# Designing a minibinder for adenine phosphoribosyltransferase

The target is adenine phosphoribosyltransferase.

Target sequence: MQTDYAEVVRRTIRSVPDWPVPGVTFRDITPVLQDPRTFRALVDLFVYRYMRQRLDLVAGVDARGFILGSVLAYELNLGFVPVRKKGKLPYRTVAEEYSLEYGNATVEIHTDAVRTGQRVLLVDDLIATGGTMVAAIKLLQRLGANVVEAAAIIDLPYIGGSQHIAETGTPLYTVCQFSATD

Starting minibinder: ESERVERLSDYLPGLFFLALALRNLAYETKSPKIAEEANRLARAVKAIFREVVVEYNAAVEEDEYERRLRNQ

In silico complex, binder last:
Amino acid sequence: MQTDYAEVVRRTIRSVPDWPVPGVTFRDITPVLQDPRTFRALVDLFVYRYMRQRLDLVAGVDARGFILGSVLAYELNLGFVPVRKKGKLPYRTVAEEYSLEYGNATVEIHTDAVRTGQRVLLVDDLIATGGTMVAAIKLLQRLGANVVEAAAIIDLPYIGGSQHIAETGTPLYTVCQFSATD
Amino acid sequence: ESERVERLSDYLPGLFFLALALRNLAYETKSPKIAEEANRLARAVKAIFREVVVEYNAAVEEDEYERRLRNQ
Repeated sequence: MQTDYAEVVRRTIRSVPDWPVPGVTFRDITPVLQDPRTFRALVDLFVYRYMRQRLDLVAGVDARGFILGSVLAYELNLGFVPVRKKGKLPYRTVAEEYSLEYGNATVEIHTDAVRTGQRVLLVDDLIATGGTMVAAIKLLQRLGANVVEAAAIIDLPYIGGSQHIAETGTPLYTVCQFSATD
Repeated sequence: ESERVERLSDYLPGLFFLALALRNLAYETKSPKIAEEANRLARAVKAIFREVVVEYNAAVEEDEYERRLRNQ
């Protein structure tokens, strides 16, 4: 089941050369989301993996992590918590800044997003530099959460984000990978 | 406790695969009646699965609490 579904998902991902800039190949999950059979297979991979792991909630990263994360939370009968770019959440928040190649970015979560000791699955669509994911892990941990695993659909290991996430001590699961030459 | 955690953990894959099989049958069949009934059953099985997840999580939490008390 896992190998067959992961291969279908990988084949369905659209690779867009030279977007948004020359030399970059964008890995677009839109065809996966648009096809109900492939989208179901994607969700089933995550439900199968996590149905025997005790979890309290799913956190998803702005904005494509909300799609998979919210569906997965629903399937597992869990709550969902958004991790958003600074300024996008109303009410009381805590923030974490992280470095980009050029400049900085900041993510926020609500101060009441988690309670101490809650077991959280953290989800995004793609791991490139890992900066957003590492910042999200730090935010959740500051509020006392146990981030059991980080998860995404796509890993781009040649960029190094999966290694940066590993350095936090949080395990990472991804469905498929692309190399620089794919 | 820990035995119940194991039993609930074992039910989850069974329910998951039953719902999957019913949905796949509904997709593959040329019978509108089979498709209708398989989808209806798949939804019911999925509803049960989601509730068993809740019960499993509660059982794990209770088992962990009991272990902490023994270690004090």

Every structure and outcome here is a computational prediction, and nothing comes from an assay.

## The second helix

We begin on the binder's second helix, changing glutamate 61 to tyrosine, a mutation predicted to be very harmful. Glu61 forms a salt bridge with the target's Arg54, which neutral tyrosine cannot preserve. That loss may be why the variant finds no reliable binding pose.

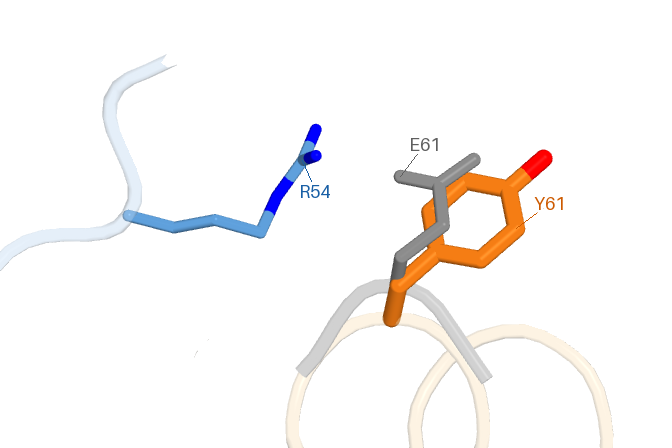
Glutamate 61 to tyrosine near the target's Arg54, with the old side chain gray, the new one orange and target residues blue. The close-ups each come from a single predicted structure, whose polar contacts are dashed; only those that persist from model to model count as bonds in the text.

Round two, on the same helix, takes phenylalanine 49 to glutamine. This too is predicted to be very harmful. The ring rests on the target's Val47 and Met51, and without it the pose becomes uncertain. Perhaps glutamine gives up that greasy contact and offers nothing in exchange.

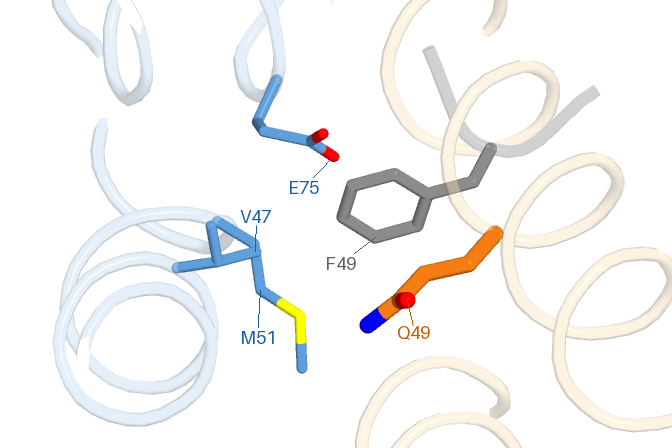
Phenylalanine 49 to glutamine, with the target's Val47, Met51 and Glu75.

## The first helix beside the target's Arg40

Now we change leucine 20 to alanine and arginine 23 to glutamate. The pair is predicted to be harmless but no help, so the baseline stays. Leu20 only grazes the target's Tyr5 and Asp44, and alanine grazes just Asp44. Glu23 turns a repulsion with the target's Arg40 into a salt bridge, but sits near the target's negative Asp44. The binder's Lys46 also loses its salt bridge to the target's Glu75, so gains and losses may cancel.

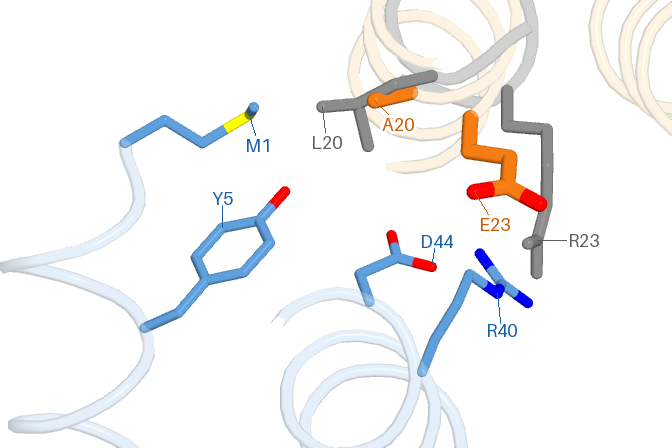
Leucine 20 to alanine and arginine 23 to glutamate, with the target's Met1, Tyr5, Arg40 and Asp44.

What about arginine 23 to lysine? The prediction is again neutral. Lysine keeps the positive charge and still leans on the target's Arg40, so little changes, including the baseline.

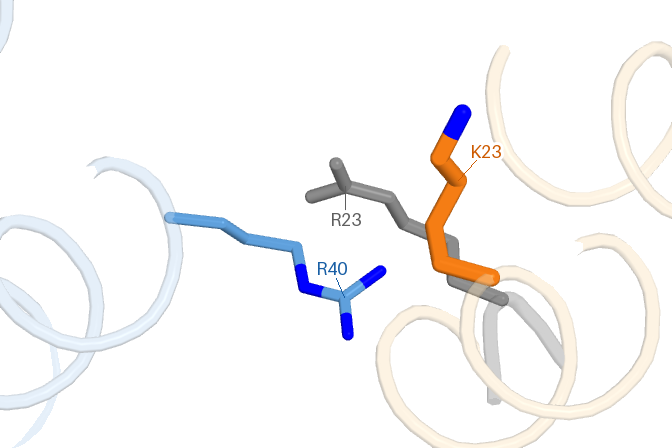
Arginine 23 to lysine beside the target's Arg40.

## Target loops and the hydrophobic patch

Round five combines serine 9 to glutamate, on the first helix, with tyrosine 56 to aspartate and asparagine 57 to arginine, on the second. Together they are predicted to be severely harmful. In the baseline, Ser9 and Tyr56 hydrogen-bond with the target's Arg52, while Asn57 touches the target's Arg54 and bonds to the backbone of its Leu55. No convincing pose survives, and we cannot single out a cause.

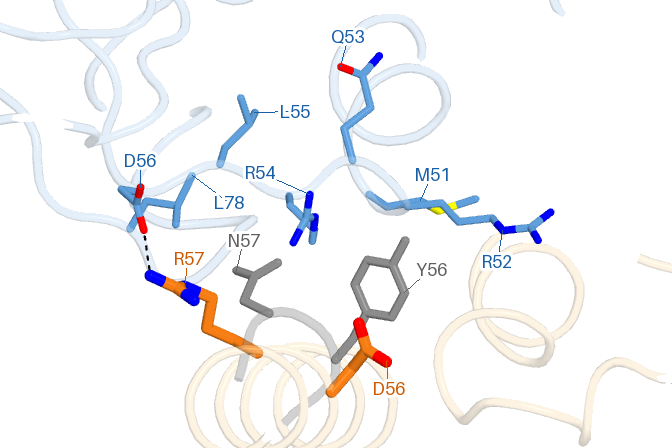
Tyrosine 56 to aspartate and asparagine 57 to arginine, with the target's loop from Met51 to Asp56 and its Leu78.

Next come leucine 12 to serine, on the first helix, and phenylalanine 49 to leucine and arginine 50 to tyrosine, on the second. This set is also predicted to be very harmful. Leu12 brushes the target's Met51, Phe49 covers its Val47 and Met51, and Arg50 hydrogen-bonds to its Tyr74 and Asn77. Disturbing these together leaves no dependable pose.

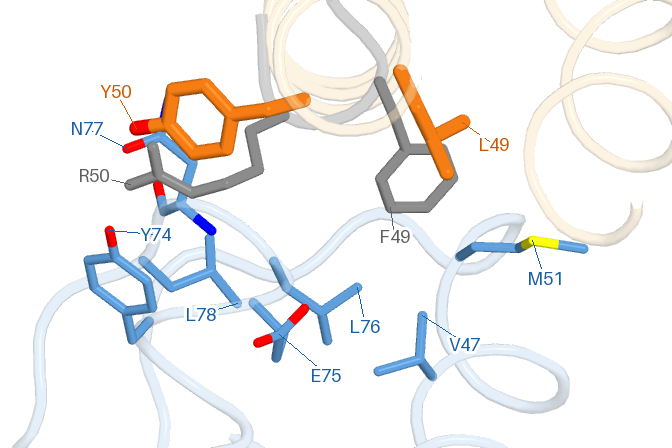
Phenylalanine 49 to leucine and arginine 50 to tyrosine, laid onto the earlier pose, with the target's Val47, Met51 and Tyr74 through Leu78.

## Along the first helix

Round seven pairs valine 5 to serine with arginine 23 to glutamate, and is predicted to be harmful. Position 5 makes no lasting target contact either way. Glu23 again pairs with the target's Arg40, close to its Asp44, but the binder's Lys46 loses its salt bridge and Arg50 loses hydrogen bonds. Those losses may outweigh the gain.

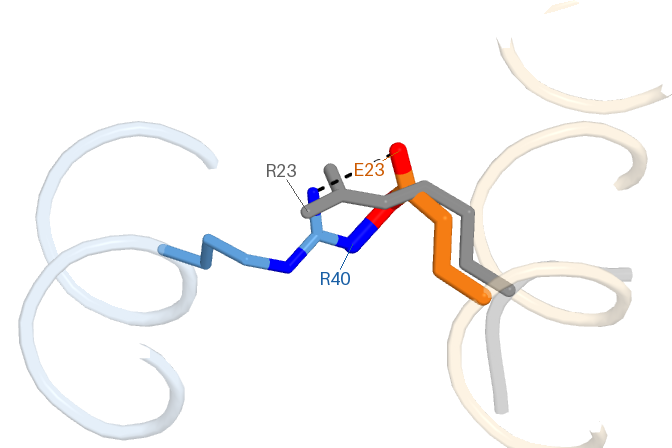
Arginine 23 to glutamate beside the target's Arg40.

Phenylalanine 16 to tyrosine adds just a hydroxyl, and is predicted to be very harmful. Phe16 nestles among the target's Met1, Asp44, Val47, Tyr48 and Met51. The variant has no trustworthy pose, suggesting that this largely nonpolar site takes a hydroxyl poorly. Our baseline is still the starting design.

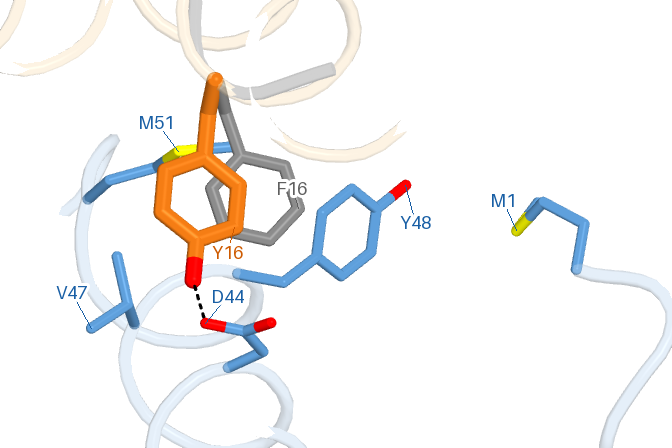
Phenylalanine 16 to tyrosine among the target's Met1, Asp44, Val47, Tyr48 and Met51.

In round nine we change arginine 23 to glutamate, asparagine 24 to glutamate and, on the second helix, glutamate 36 to alanine. The combination is predicted to be helpful and becomes the baseline. Position 23 no longer repels the target's Arg40, though it lies near the target's Asp44. Position 24, previously without a steady partner, forms a salt bridge with the target's Arg37. Position 36 stays out of contact. Acids facing arginines offer a plausible explanation, but this round cannot divide the credit.

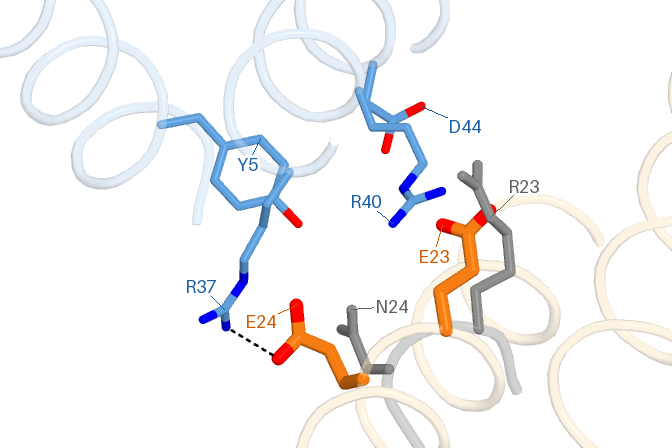
Arginine 23 and asparagine 24 to glutamate, with the target's Tyr5, Arg37, Arg40 and Asp44.

Then we try glutamate 6 to arginine with proline 13 to valine. These are predicted to be helpful, and both carry forward. Position 6 has no steady target contact before or after. Pro13 touches the target's Met51 and Arg52, while valine keeps only Arg52. Contacts don't explain the gain, though removing a proline might steady the helix.

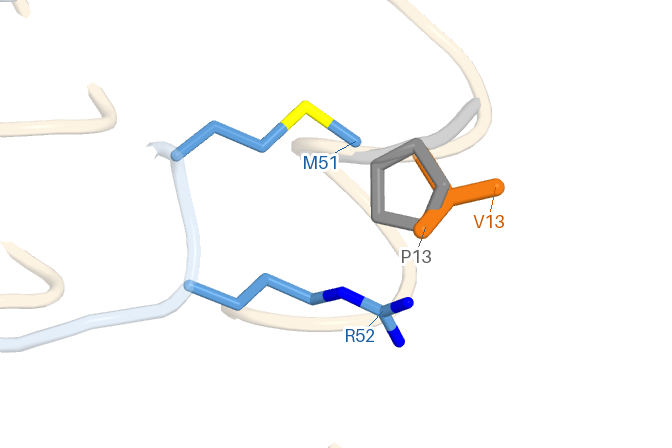
Proline 13 to valine, with the target's Met51 and Arg52.

On this baseline, we revisit phenylalanine 16 to tyrosine. Once more it is predicted to be very harmful. This time we have a pose: the hydroxyl bonds to the target's Asp44, but the ring loses the target's Met1 and Tyr48. A new hydrogen bond apparently cannot pay for poorer packing.

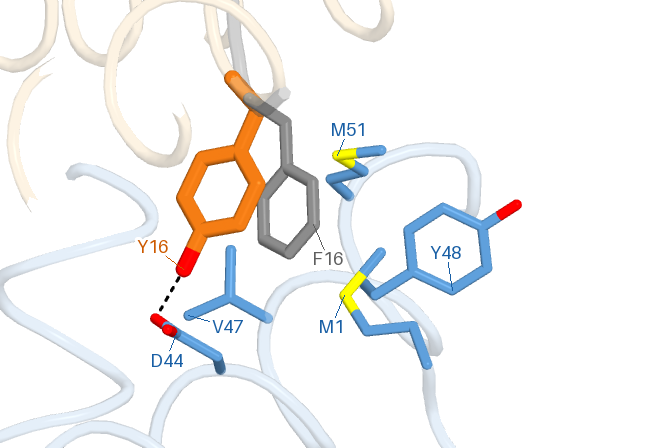
Phenylalanine 16 to tyrosine in the updated binder, with the target's Met1, Asp44, Val47, Tyr48 and Met51.

Round twelve returns glutamate 23 to arginine, a reversal predicted to be very harmful. It removes the acid near the target's Asp44, yet no reliable pose remains. Restoring a positive charge by the target's Arg40 may be the problem. Since the starting design tolerates arginine here, the preference seems to depend on the surrounding sequence.

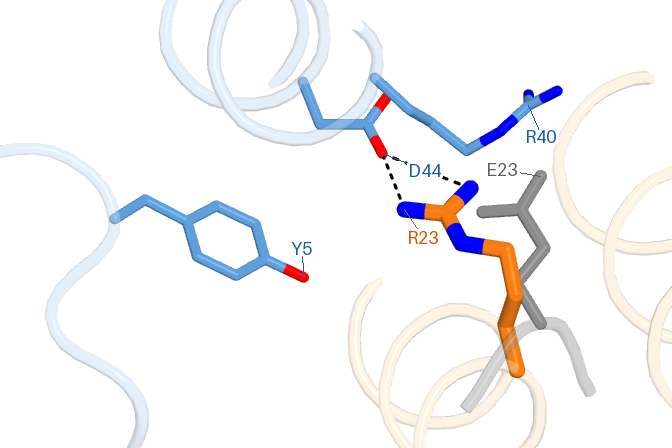
Glutamate 23 to arginine, with the target's Tyr5, Arg40 and Asp44.

## The loop around the target's Arg52

Back on the second helix, asparagine 57 to glutamine is predicted to be harmful. Asn57 lies against the target's Arg54, and the longer amide trades that contact for a hydrogen bond to the backbone of the target's Leu55. The shorter side chain seems to fit this loop better.

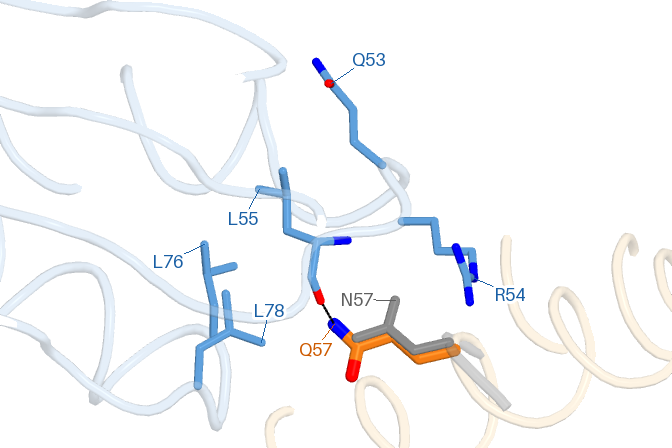
Asparagine 57 to glutamine, with the target's Gln53, Arg54, Leu55, Leu76 and Leu78.

Next door, we take tyrosine 56 to alanine, and the change is predicted to be severely harmful. Tyr56 both presses against the target's Arg52 and hydrogen-bonds to its backbone. A methyl group can replace neither role, which probably explains why the pose becomes unreliable.

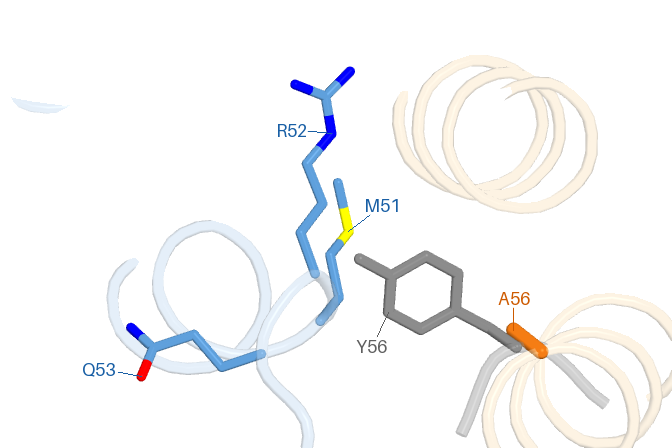
Tyrosine 56 to alanine, with the target's Met51, Arg52 and Gln53.

## Around the target's Val47 and Met51

Round fifteen changes phenylalanine 16 to valine, leucine 20 to phenylalanine and phenylalanine 49 to tryptophan. The trio is predicted to be very harmful. It shrinks the side chain in the Phe16 pocket while enlarging those against the target's Tyr5 and its Val47 and Met51. No credible pose emerges. All remain hydrophobic, so shape presumably matters, though we cannot say at which position.

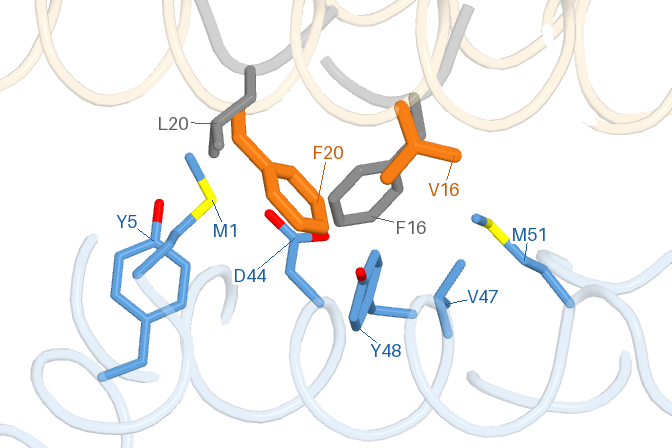
Phenylalanine 16 to valine and leucine 20 to phenylalanine, with the target's Met1, Tyr5, Asp44, Val47, Tyr48 and Met51.

Now take phenylalanine 49 to arginine. This mutation is predicted to be helpful, and we keep it. Position 49 leaves the target's Val47 and Met51 and takes over a salt bridge to its Glu75 from the binder's Arg50. Meanwhile the binder's Leu12 settles on Met51, and its Ser9 gains a hydrogen bond to the target's Arg52. Arginine may succeed where glutamine fails because it offers a charge pair in return, although the baselines differ.

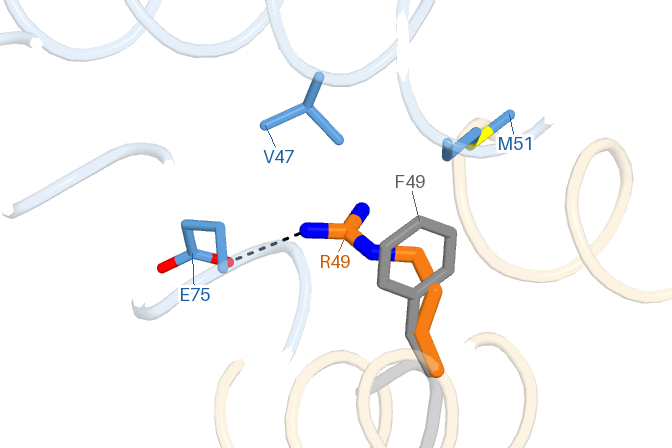
Phenylalanine 49 to arginine, with the target's Val47, Met51 and Glu75.

## What the target wants

That gives us the best design, predicted to be far better than the start. It carries Arg6, Val13, Glu23, Glu24, Ala36 and Arg49.

Final minibinder: ESERVRRLSDYLVGLFFLALALEELAYETKSPKIAAEANRLARAVKAIRREVVVEYNAAVEEDEYERRLRNQ

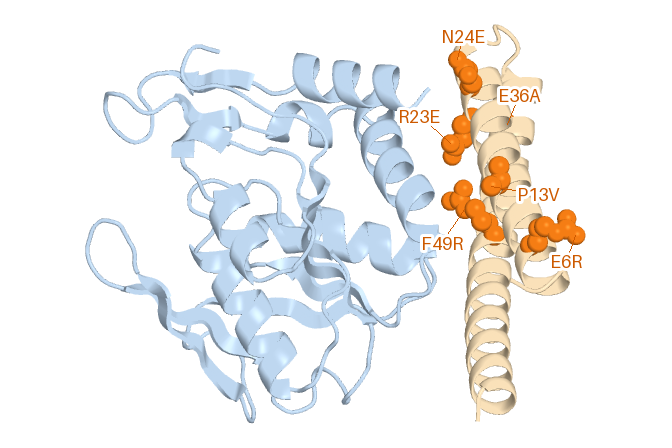
The final complex, with the target pale blue, the binder pale orange and side chains that differ from the start as orange spheres.

The predictions favor a plain phenyl ring at binder position 16, in the pocket around the target's Val47, Tyr48 and Met51, flanked by nonpolar Leu12, Phe17 and Leu20. They favor the binder's Tyr56 and compact Asn57 along the target's Arg52 loop. They also favor matched charges: glutamate at 23 facing the target's Arg40, and arginine at 49 facing its Glu75. The binder's Arg50 holds the target's Tyr74 and Asn77, though it is never changed alone.

They disfavor tyrosine at 16 or 61, glutamine at 49 or 57, alanine at 56, and arginine at 23 once the neighboring mutations are in place. Above all, the predictions favor new polar contacts only when those are worth the packing they displace.